User: The target is the HTH-type transcriptional regulator IscR from Alphaproteobacteria.

Target sequence: MILGSKGRYAVMAMVEIAMQDNLGLPMSLDKIAIRQNIKLNYLEQIFMKLRKNGLVRSSKGPGGGYILNKNSAEISIASIVEAVEEPIKMVRCDNQPGMGCMPNGKRCVTHDLWDGLSNQIFIYLNSISLQDLSNNAKSL

Starting minibinder: SSSDDDDDDDDDDEEIQEMLDFLEEQMDALPAFHNFLKKNGVDAKKAQKAMKALQAKMEAFMKELRALQ

The predicted pose of the binder on its target:
Amino acid sequence: MILGSKGRYAVMAMVEIAMQDNLGLPMSLDKIAIRQNIKLNYLEQIFMKLRKNGLVRSSKGPGGGYILNKNSAEISIASIVEAVEEPIKMVRCDNQPGMGCMPNGKRCVTHDLWDGLSNQIFIYLNSISLQDLSNNAKSL
Amino acid sequence: SSSDDDDDDDDDDEEIQEMLDFLEEQMDALPAFHNFLKKNGVDAKKAQKAMKALQAKMEAFMKELRALQ
Repeated sequence: MILGSKGRYAVMAMVEIAMQDNLGLPMSLDKIAIRQNIKLNYLEQIFMKLRKNGLVRSSKGPGGGYILNKNSAEISIASIVEAVEEPIKMVRCDNQPGMGCMPNGKRCVTHDLWDGLSNQIFIYLNSISLQDLSNNAKSL
Repeated sequence: SSSDDDDDDDDDDEEIQEMLDFLEEQMDALPAFHNFLKKNGVDAKKAQKAMKALQAKMEAFMKELRALQ
């Protein structure tokens, strides 16, 4: 799991969807693109991945757009980021079936460090739900 | 010995440096991501604790990678 601009944009867009879902309305990508200053084509690629991962579904009818496919309390920020960012861990070798860290004779210590980092990124992002963001819960 | 130095270091150091560069990108992205989450009403204490733990892990990882160079 990685921290990148694609994950951040996906979270921004999902918050827009969740806020509209609180009103019972779908949210169009055109509106998100304008409000967040994101190119529509880039946002379309993000939403293809979000839909494939079961986080949103398209809404048919007037206005079109997207709606949540799960309760916002059940959508962690980690799941959003994981859906749109490459699942390339920093580990390039070890614990892949059949290959491991063979290139350059890397010890398992680099793999363990990468796994530890990936887990900490997950813990950080998994500590936050989409509901936390969409309810506009100001610091309490 | 010059032969041992040439054989051991160049490919490993380049791979480790690529890992360090990627990790620096993650360290740079973290504050922007955290500030975005705070701006949208995330519980600051919980998220800040998790963010500080992540920063500490990234720093420890960079330290370990540099020791391998």

Advisor: Every judgment of binding here comes from predicted interfaces, so structures and outcomes alike are computed, not measured.

User: What does L30K do to the starting binder?

Advisor: L30K is expected to reduce affinity. Leu30, in the binder's first helix, rests against target Leu3 and Tyr124, whereas the lysine design has no reliable bound pose. A charge probably fits badly between these largely nonpolar side chains. The starting design remains the current lead.

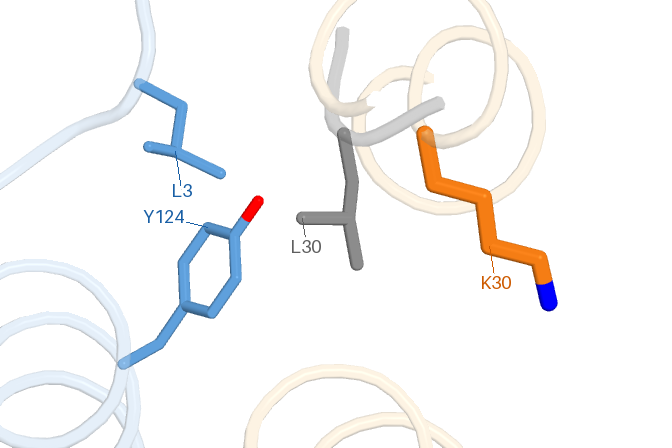
L30K laid onto the earlier pose near target Leu3 and Tyr124, with the old side chain gray, the new one orange and target residues blue. These views use one predicted model apiece and draw its polar contacts as dashes; the text goes by what most predictions agree on, which may be fewer bonds.

User: What about F22Y/L54W/F61H/L68M?

Advisor: Together these edits are expected to reduce affinity, and none is kept. In the current lead, Phe22 touches target Ile2. On the binder's second helix, Leu54 meets target Gln120, Ile121 and Tyr124, Phe61 covers target Leu113, Trp114 and Leu117, and Leu68 grazes target Thr110. The edited binder cannot be placed confidently. Tryptophan might crowd position 54, but no single edit can be blamed.

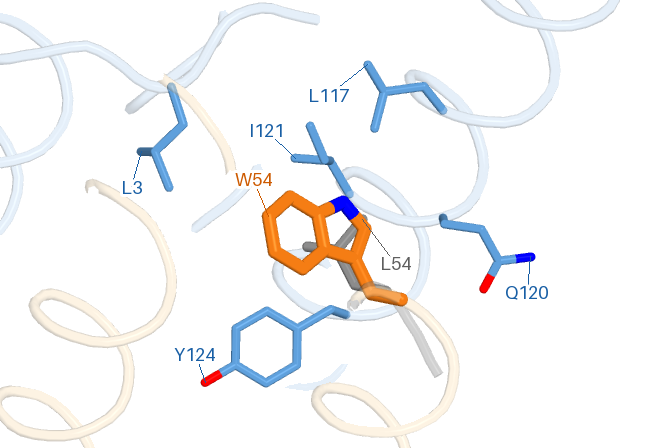
L54W among target Leu3, Leu117, Gln120, Ile121 and Tyr124.

User: How does M19F/L30R/L37V/K46R fare?

Advisor: Reduced affinity is expected, so the current lead stands. Before editing, binder Met19 contacts target Trp114, Leu30 meets target Leu3 and Tyr124, Leu37 lies against target Tyr124, Ile128 and Leu133, and Lys46 touches target Ser127. Afterward, no dependable pose emerges. The positive charge at position 30 echoes L30K, making it a plausible but unproven cause.

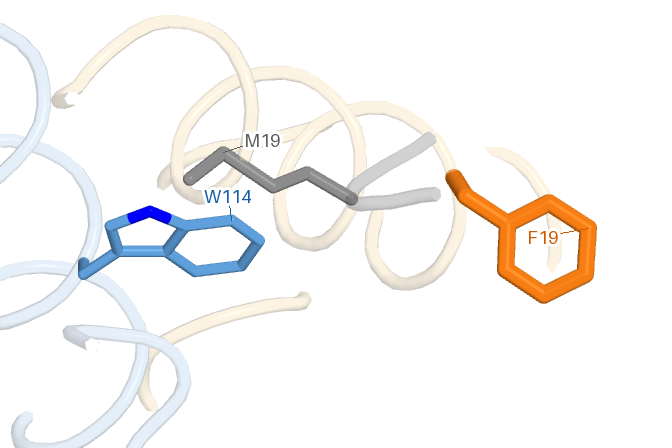
M19F laid onto the earlier pose beside target Trp114.

User: And D12A?

Advisor: D12A should leave predicted affinity about the same and is not adopted. Asp12, early in the binder's first helix, only brushes target Asn104 and Lys106, and alanine still brushes Lys106. There seems to be little interaction to lose.

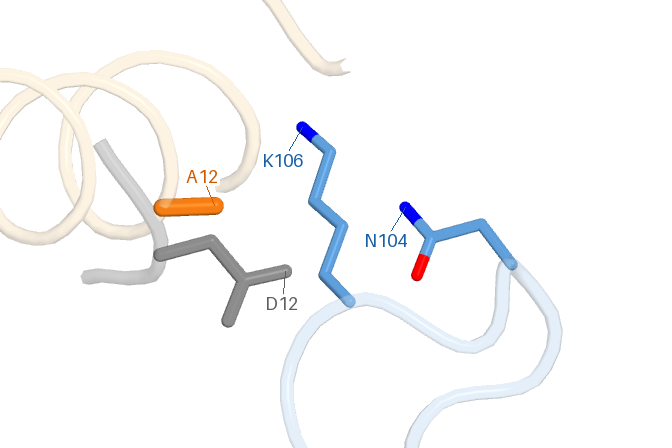
D12A near target Asn104 and Lys106.

User: What happens with F36Y?

Advisor: F36Y is expected to enhance affinity, and this design becomes the current lead. On the binder's first helix, Phe36 contacts target Arg8, Val11 and Met12, while tyrosine retains only Met12. Binder Phe33 picks up target Val11 but leaves Ile77. Target Leu3 loses both its contact with binder Leu30 and its backbone hydrogen bond to binder Gln26. These changes do not readily explain the gain.

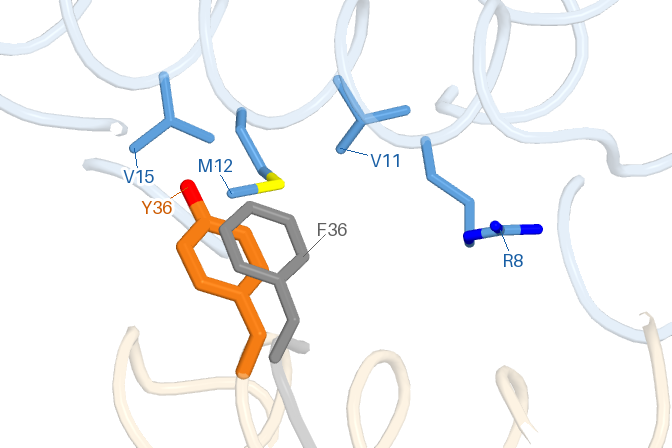
F36Y with target Arg8, Val11, Met12 and Val15.

User: With Tyr36 in the binder, what does F33N do?

Advisor: F33N is expected to reduce affinity sharply and is dropped. Phe33, on the binder's first helix, nestles against target Leu3, Arg8 and Val11. With asparagine, the binder has no convincing placement. A small polar amide probably cannot replace the ring's broad nonpolar surface here.

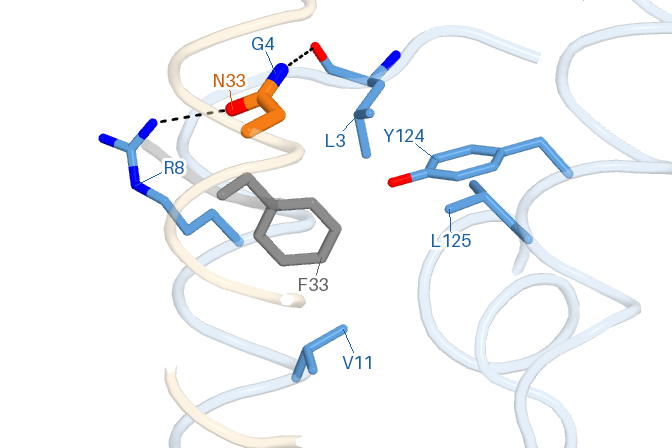
F33N amid target Leu3, Arg8, Val11, Tyr124 and Leu125.

User: How about A50E?

Advisor: Enhanced affinity is expected from A50E, which joins the current lead. Both alanine and glutamate touch target Tyr124 from the binder's second helix, though the longer side chain may offer more surface. Binder Gln26 and Leu30 recover their interactions with target Leu3, Met19 gains target Met90, and Phe33 loses target Arg8. The benefit may thus be partly indirect.

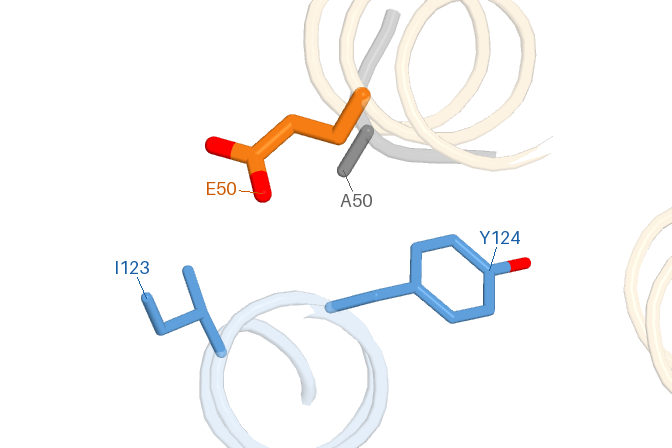
A50E beside target Ile123 and Tyr124.

User: What is the effect of F22L?

Advisor: F22L is expected to enhance affinity and is carried forward. From the first helix, leucine reaches the same target residues as phenylalanine: Ile2, Ile88 and Trp114. Binder Ala47 also gains contact with target Ile128. Perhaps the smaller hydrophobic side chain lets the binder settle more comfortably.

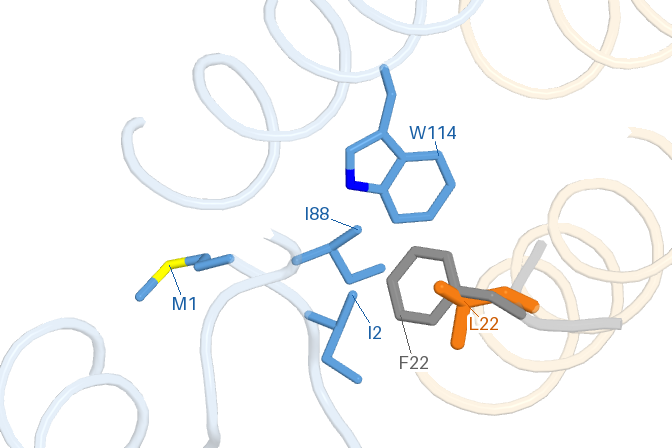
F22L with target Met1, Ile2, Ile88 and Trp114.

User: And D43N?

Advisor: Expected affinity hardly moves with D43N, so the binder keeps Asp43. Neither side chain makes lasting contact with the target from this loop between the helices, which probably explains why removing the charge matters little.

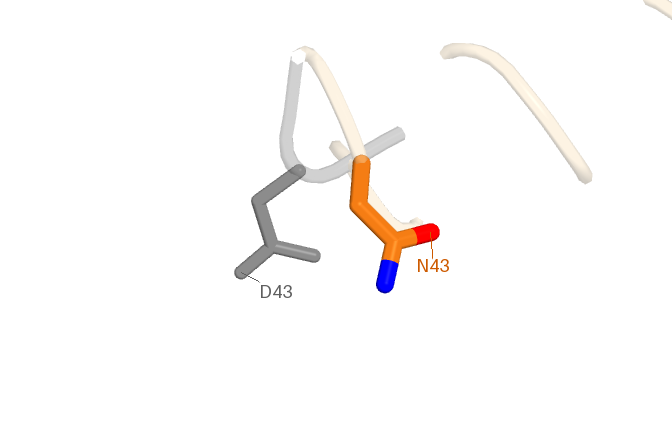
D43N, with no target residue close enough to draw.

User: What does L23Y do?

Advisor: L23Y is expected to reduce affinity and is set aside. Leu23, in the binder's first helix, only skims target Trp114 and Leu117, while tyrosine sits against Leu117. That added contact does not explain the loss, although a bulkier ring with a hydroxyl may be awkward in nonpolar surroundings.

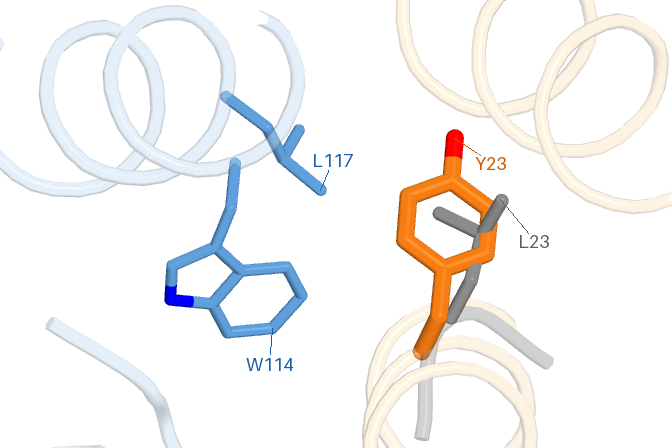
L23Y near target Trp114 and Leu117.

User: How does E15W compare with the current lead?

Advisor: No clear change in affinity is expected, and E15W is not retained. Glu15, on the binder's first helix, forms a salt bridge with target Arg107. Tryptophan instead lies against target Met90 and Thr110, so the new packing may roughly offset the lost charge pair.

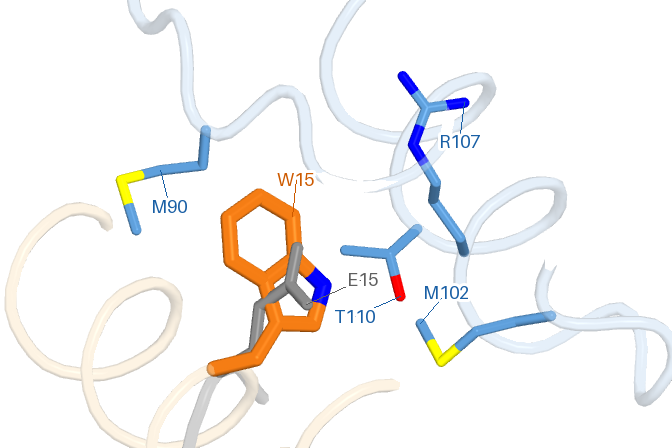
E15W with target Met90, Met102, Arg107 and Thr110.

User: What about F61N?

Advisor: F61N is expected to enhance affinity, making this design the current lead. Binder Phe61 spans target Leu113, Trp114 and Leu117. Asparagine keeps only Leu113, but also hydrogen-bonds to its backbone. Elsewhere, binder Asn40 gains target Leu133, and binder Lys57 gains target Leu117. The hydrogen bond and these additions plausibly outweigh the loss of the ring.

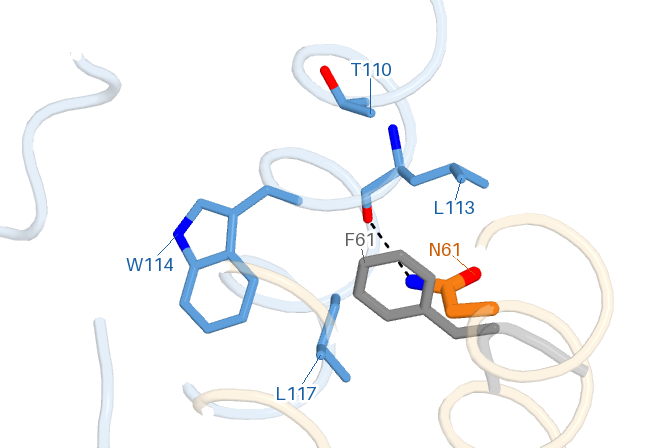
F61N beside target Thr110, Leu113, Trp114 and Leu117.

User: What happens with L30F/A44L/M51F/A53K?

Advisor: This combination is expected to enhance affinity, and all four edits enter the current lead. Binder Phe30 keeps leucine's contacts with target Leu3, Ile121 and Tyr124 and adds Leu125. On the second helix, Phe51 meets target Tyr124, as methionine does. Loop position 44 still lacks a steady partner, and position 53 still only grazes target Gln120.

Binder Val42 also gains target Asp132, and binder Glu50 hydrogen-bonds to target Gln120. The rings may fill the hydrophobic interface more fully, but the credit belongs to the set.

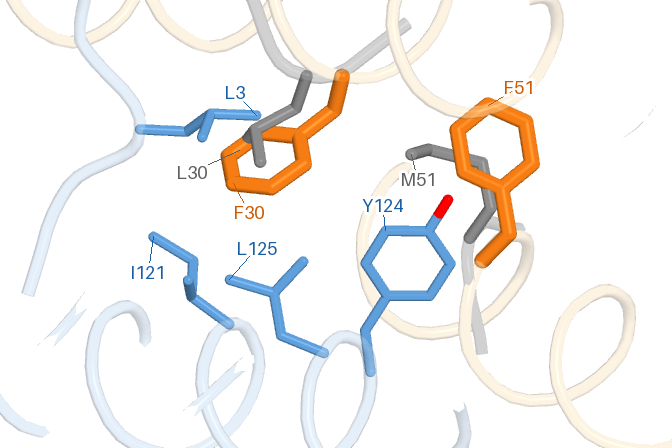
L30F/M51F with target Leu3, Ile121, Tyr124 and Leu125.

User: And V42M?

Advisor: A large reduction in affinity is expected, so V42M is dropped. Val42, in the binder's loop, tucks against target Asp132 and Leu133, while the methionine design finds no trustworthy pose. Both side chains are hydrophobic, which suggests a problem of length or shape.

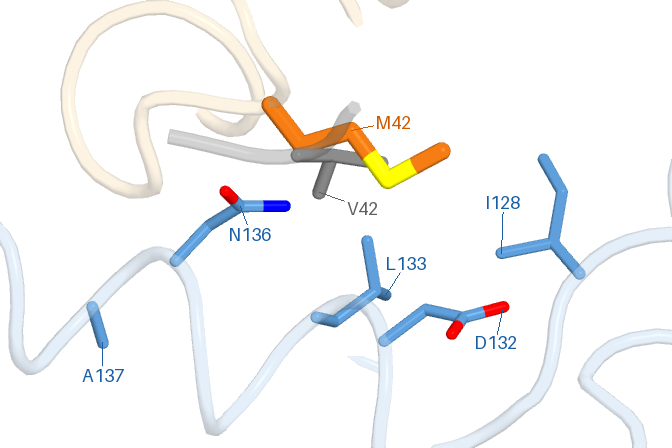
V42M near target Ile128, Asp132, Leu133, Asn136 and Ala137.

User: How does M58Q fare?

Advisor: M58Q is expected to reduce affinity, and the binder keeps Met58. This second-helix methionine rests on target Leu117, which glutamine scarcely reaches. Binder Leu22 loses target Ile2, and binder Tyr36 and Asn40 lose target Leu133, although binder Leu44 gains target Asp132. Despite its similar length, polar glutamine is probably a poorer partner for a leucine.

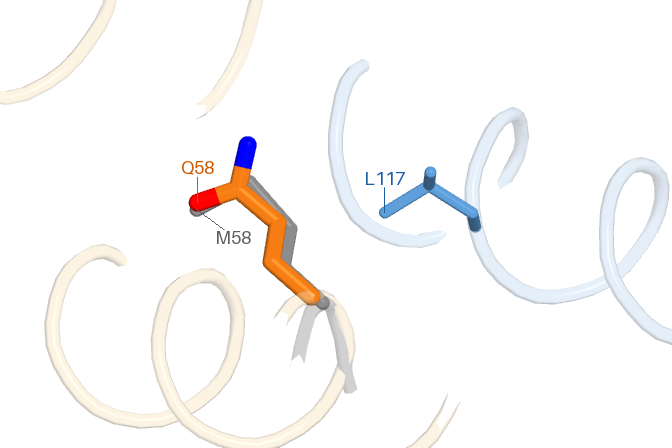
M58Q beside target Leu117.

User: What is the effect of A47L?

Advisor: A47L is expected to reduce affinity greatly and is not kept. Ala47, on the binder's second helix, contacts target Ile128, but leucine meets target Tyr124 in a shifted pose. Binder Phe33 loses that tyrosine, and binder Val42 moves from target Asp132 and Leu133 to Ile128. The larger side chain seems to push the binder out of register.

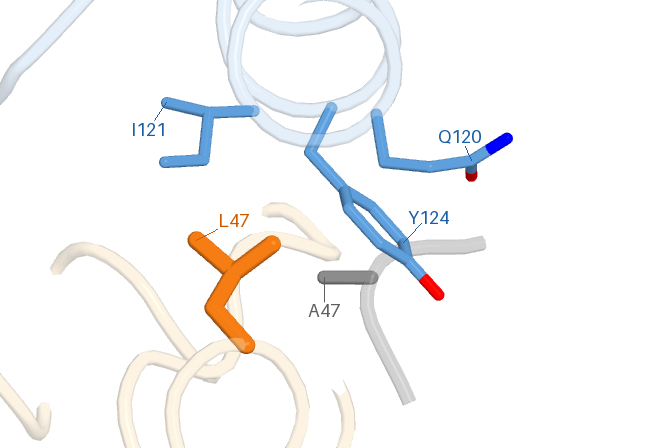
A47L with the old binder laid onto the new pose, near target Gln120, Ile121 and Tyr124.

User: What about D12E/L37V/N40K/E64I?

Advisor: Affinity is expected to stay much the same, leaving the current lead in place. Binder Asp12 by now forms a salt bridge with target Arg107, and Glu12 pairs with target Lys106 instead. The other edited positions keep their target partners: Ile128 and Leu133 for 37, Leu133 for 40, and Leu113 for 64. Binder His34 gains packing against target Tyr124, while binder Tyr36 loses target Leu133. These exchanges may balance out.

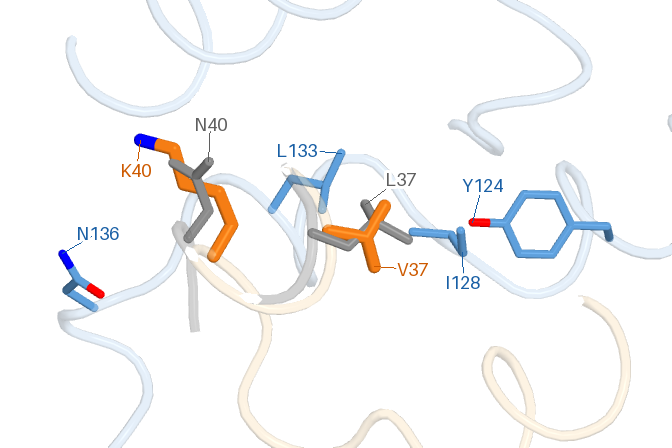
L37V/N40K with target Tyr124, Ile128, Leu133 and Asn136.

User: Which design is best overall?

Advisor: The design carrying F22L/L30F/F36Y/A44L/A50E/M51F/A53K/F61N. Its interface is confidently predicted, and together these edits are expected to enhance affinity greatly over the start.

Final sequence: SSSDDDDDDDDDDEEIQEMLDLLEEQMDAFPAFHNYLKKNGVDLKKAQKEFKKLQAKMEANMKELRALQ

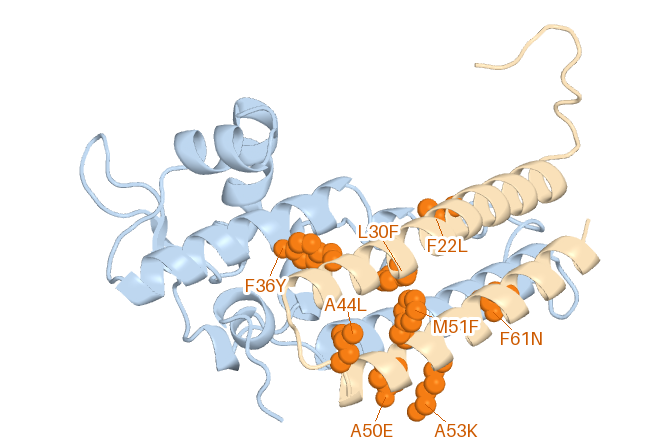
The final complex, with the target pale blue, the binder pale orange and side chains that differ from the start as orange spheres.

User: What does this target want from a binder?

Advisor: The predictions favor two helices presenting a hydrophobic face to target Leu3 and the stretch from Leu117 to Leu125. At its center, binder Phe30, Phe33, Phe51 and Leu54 gather around target Tyr124, while Met58 covers target Leu117. Toward one end, binder Met19 and Leu22 meet target Trp114, with leucine preferred to phenylalanine at 22. Toward the other, binder Leu37 and the compact Val42 and Ala47 fit the patch around target Ile128 and Leu133, and tyrosine is preferred to phenylalanine at binder position 36.

Polar side chains appear to suit sites that offer a partner. Binder Gln26 and Asn61 hydrogen-bond to the target backbone at Leu3 and Leu113, respectively, and binder Glu50 to target Gln120. Binder Asp12, Asp13 and Glu15 form salt bridges with target Lys106 or Arg107, though the edits at 12 and 15 barely alter predicted affinity.

The predictions argue against positive charge at binder position 30, polar amides at 33 and 58, tyrosine at 23, and extra bulk at 42 and 47.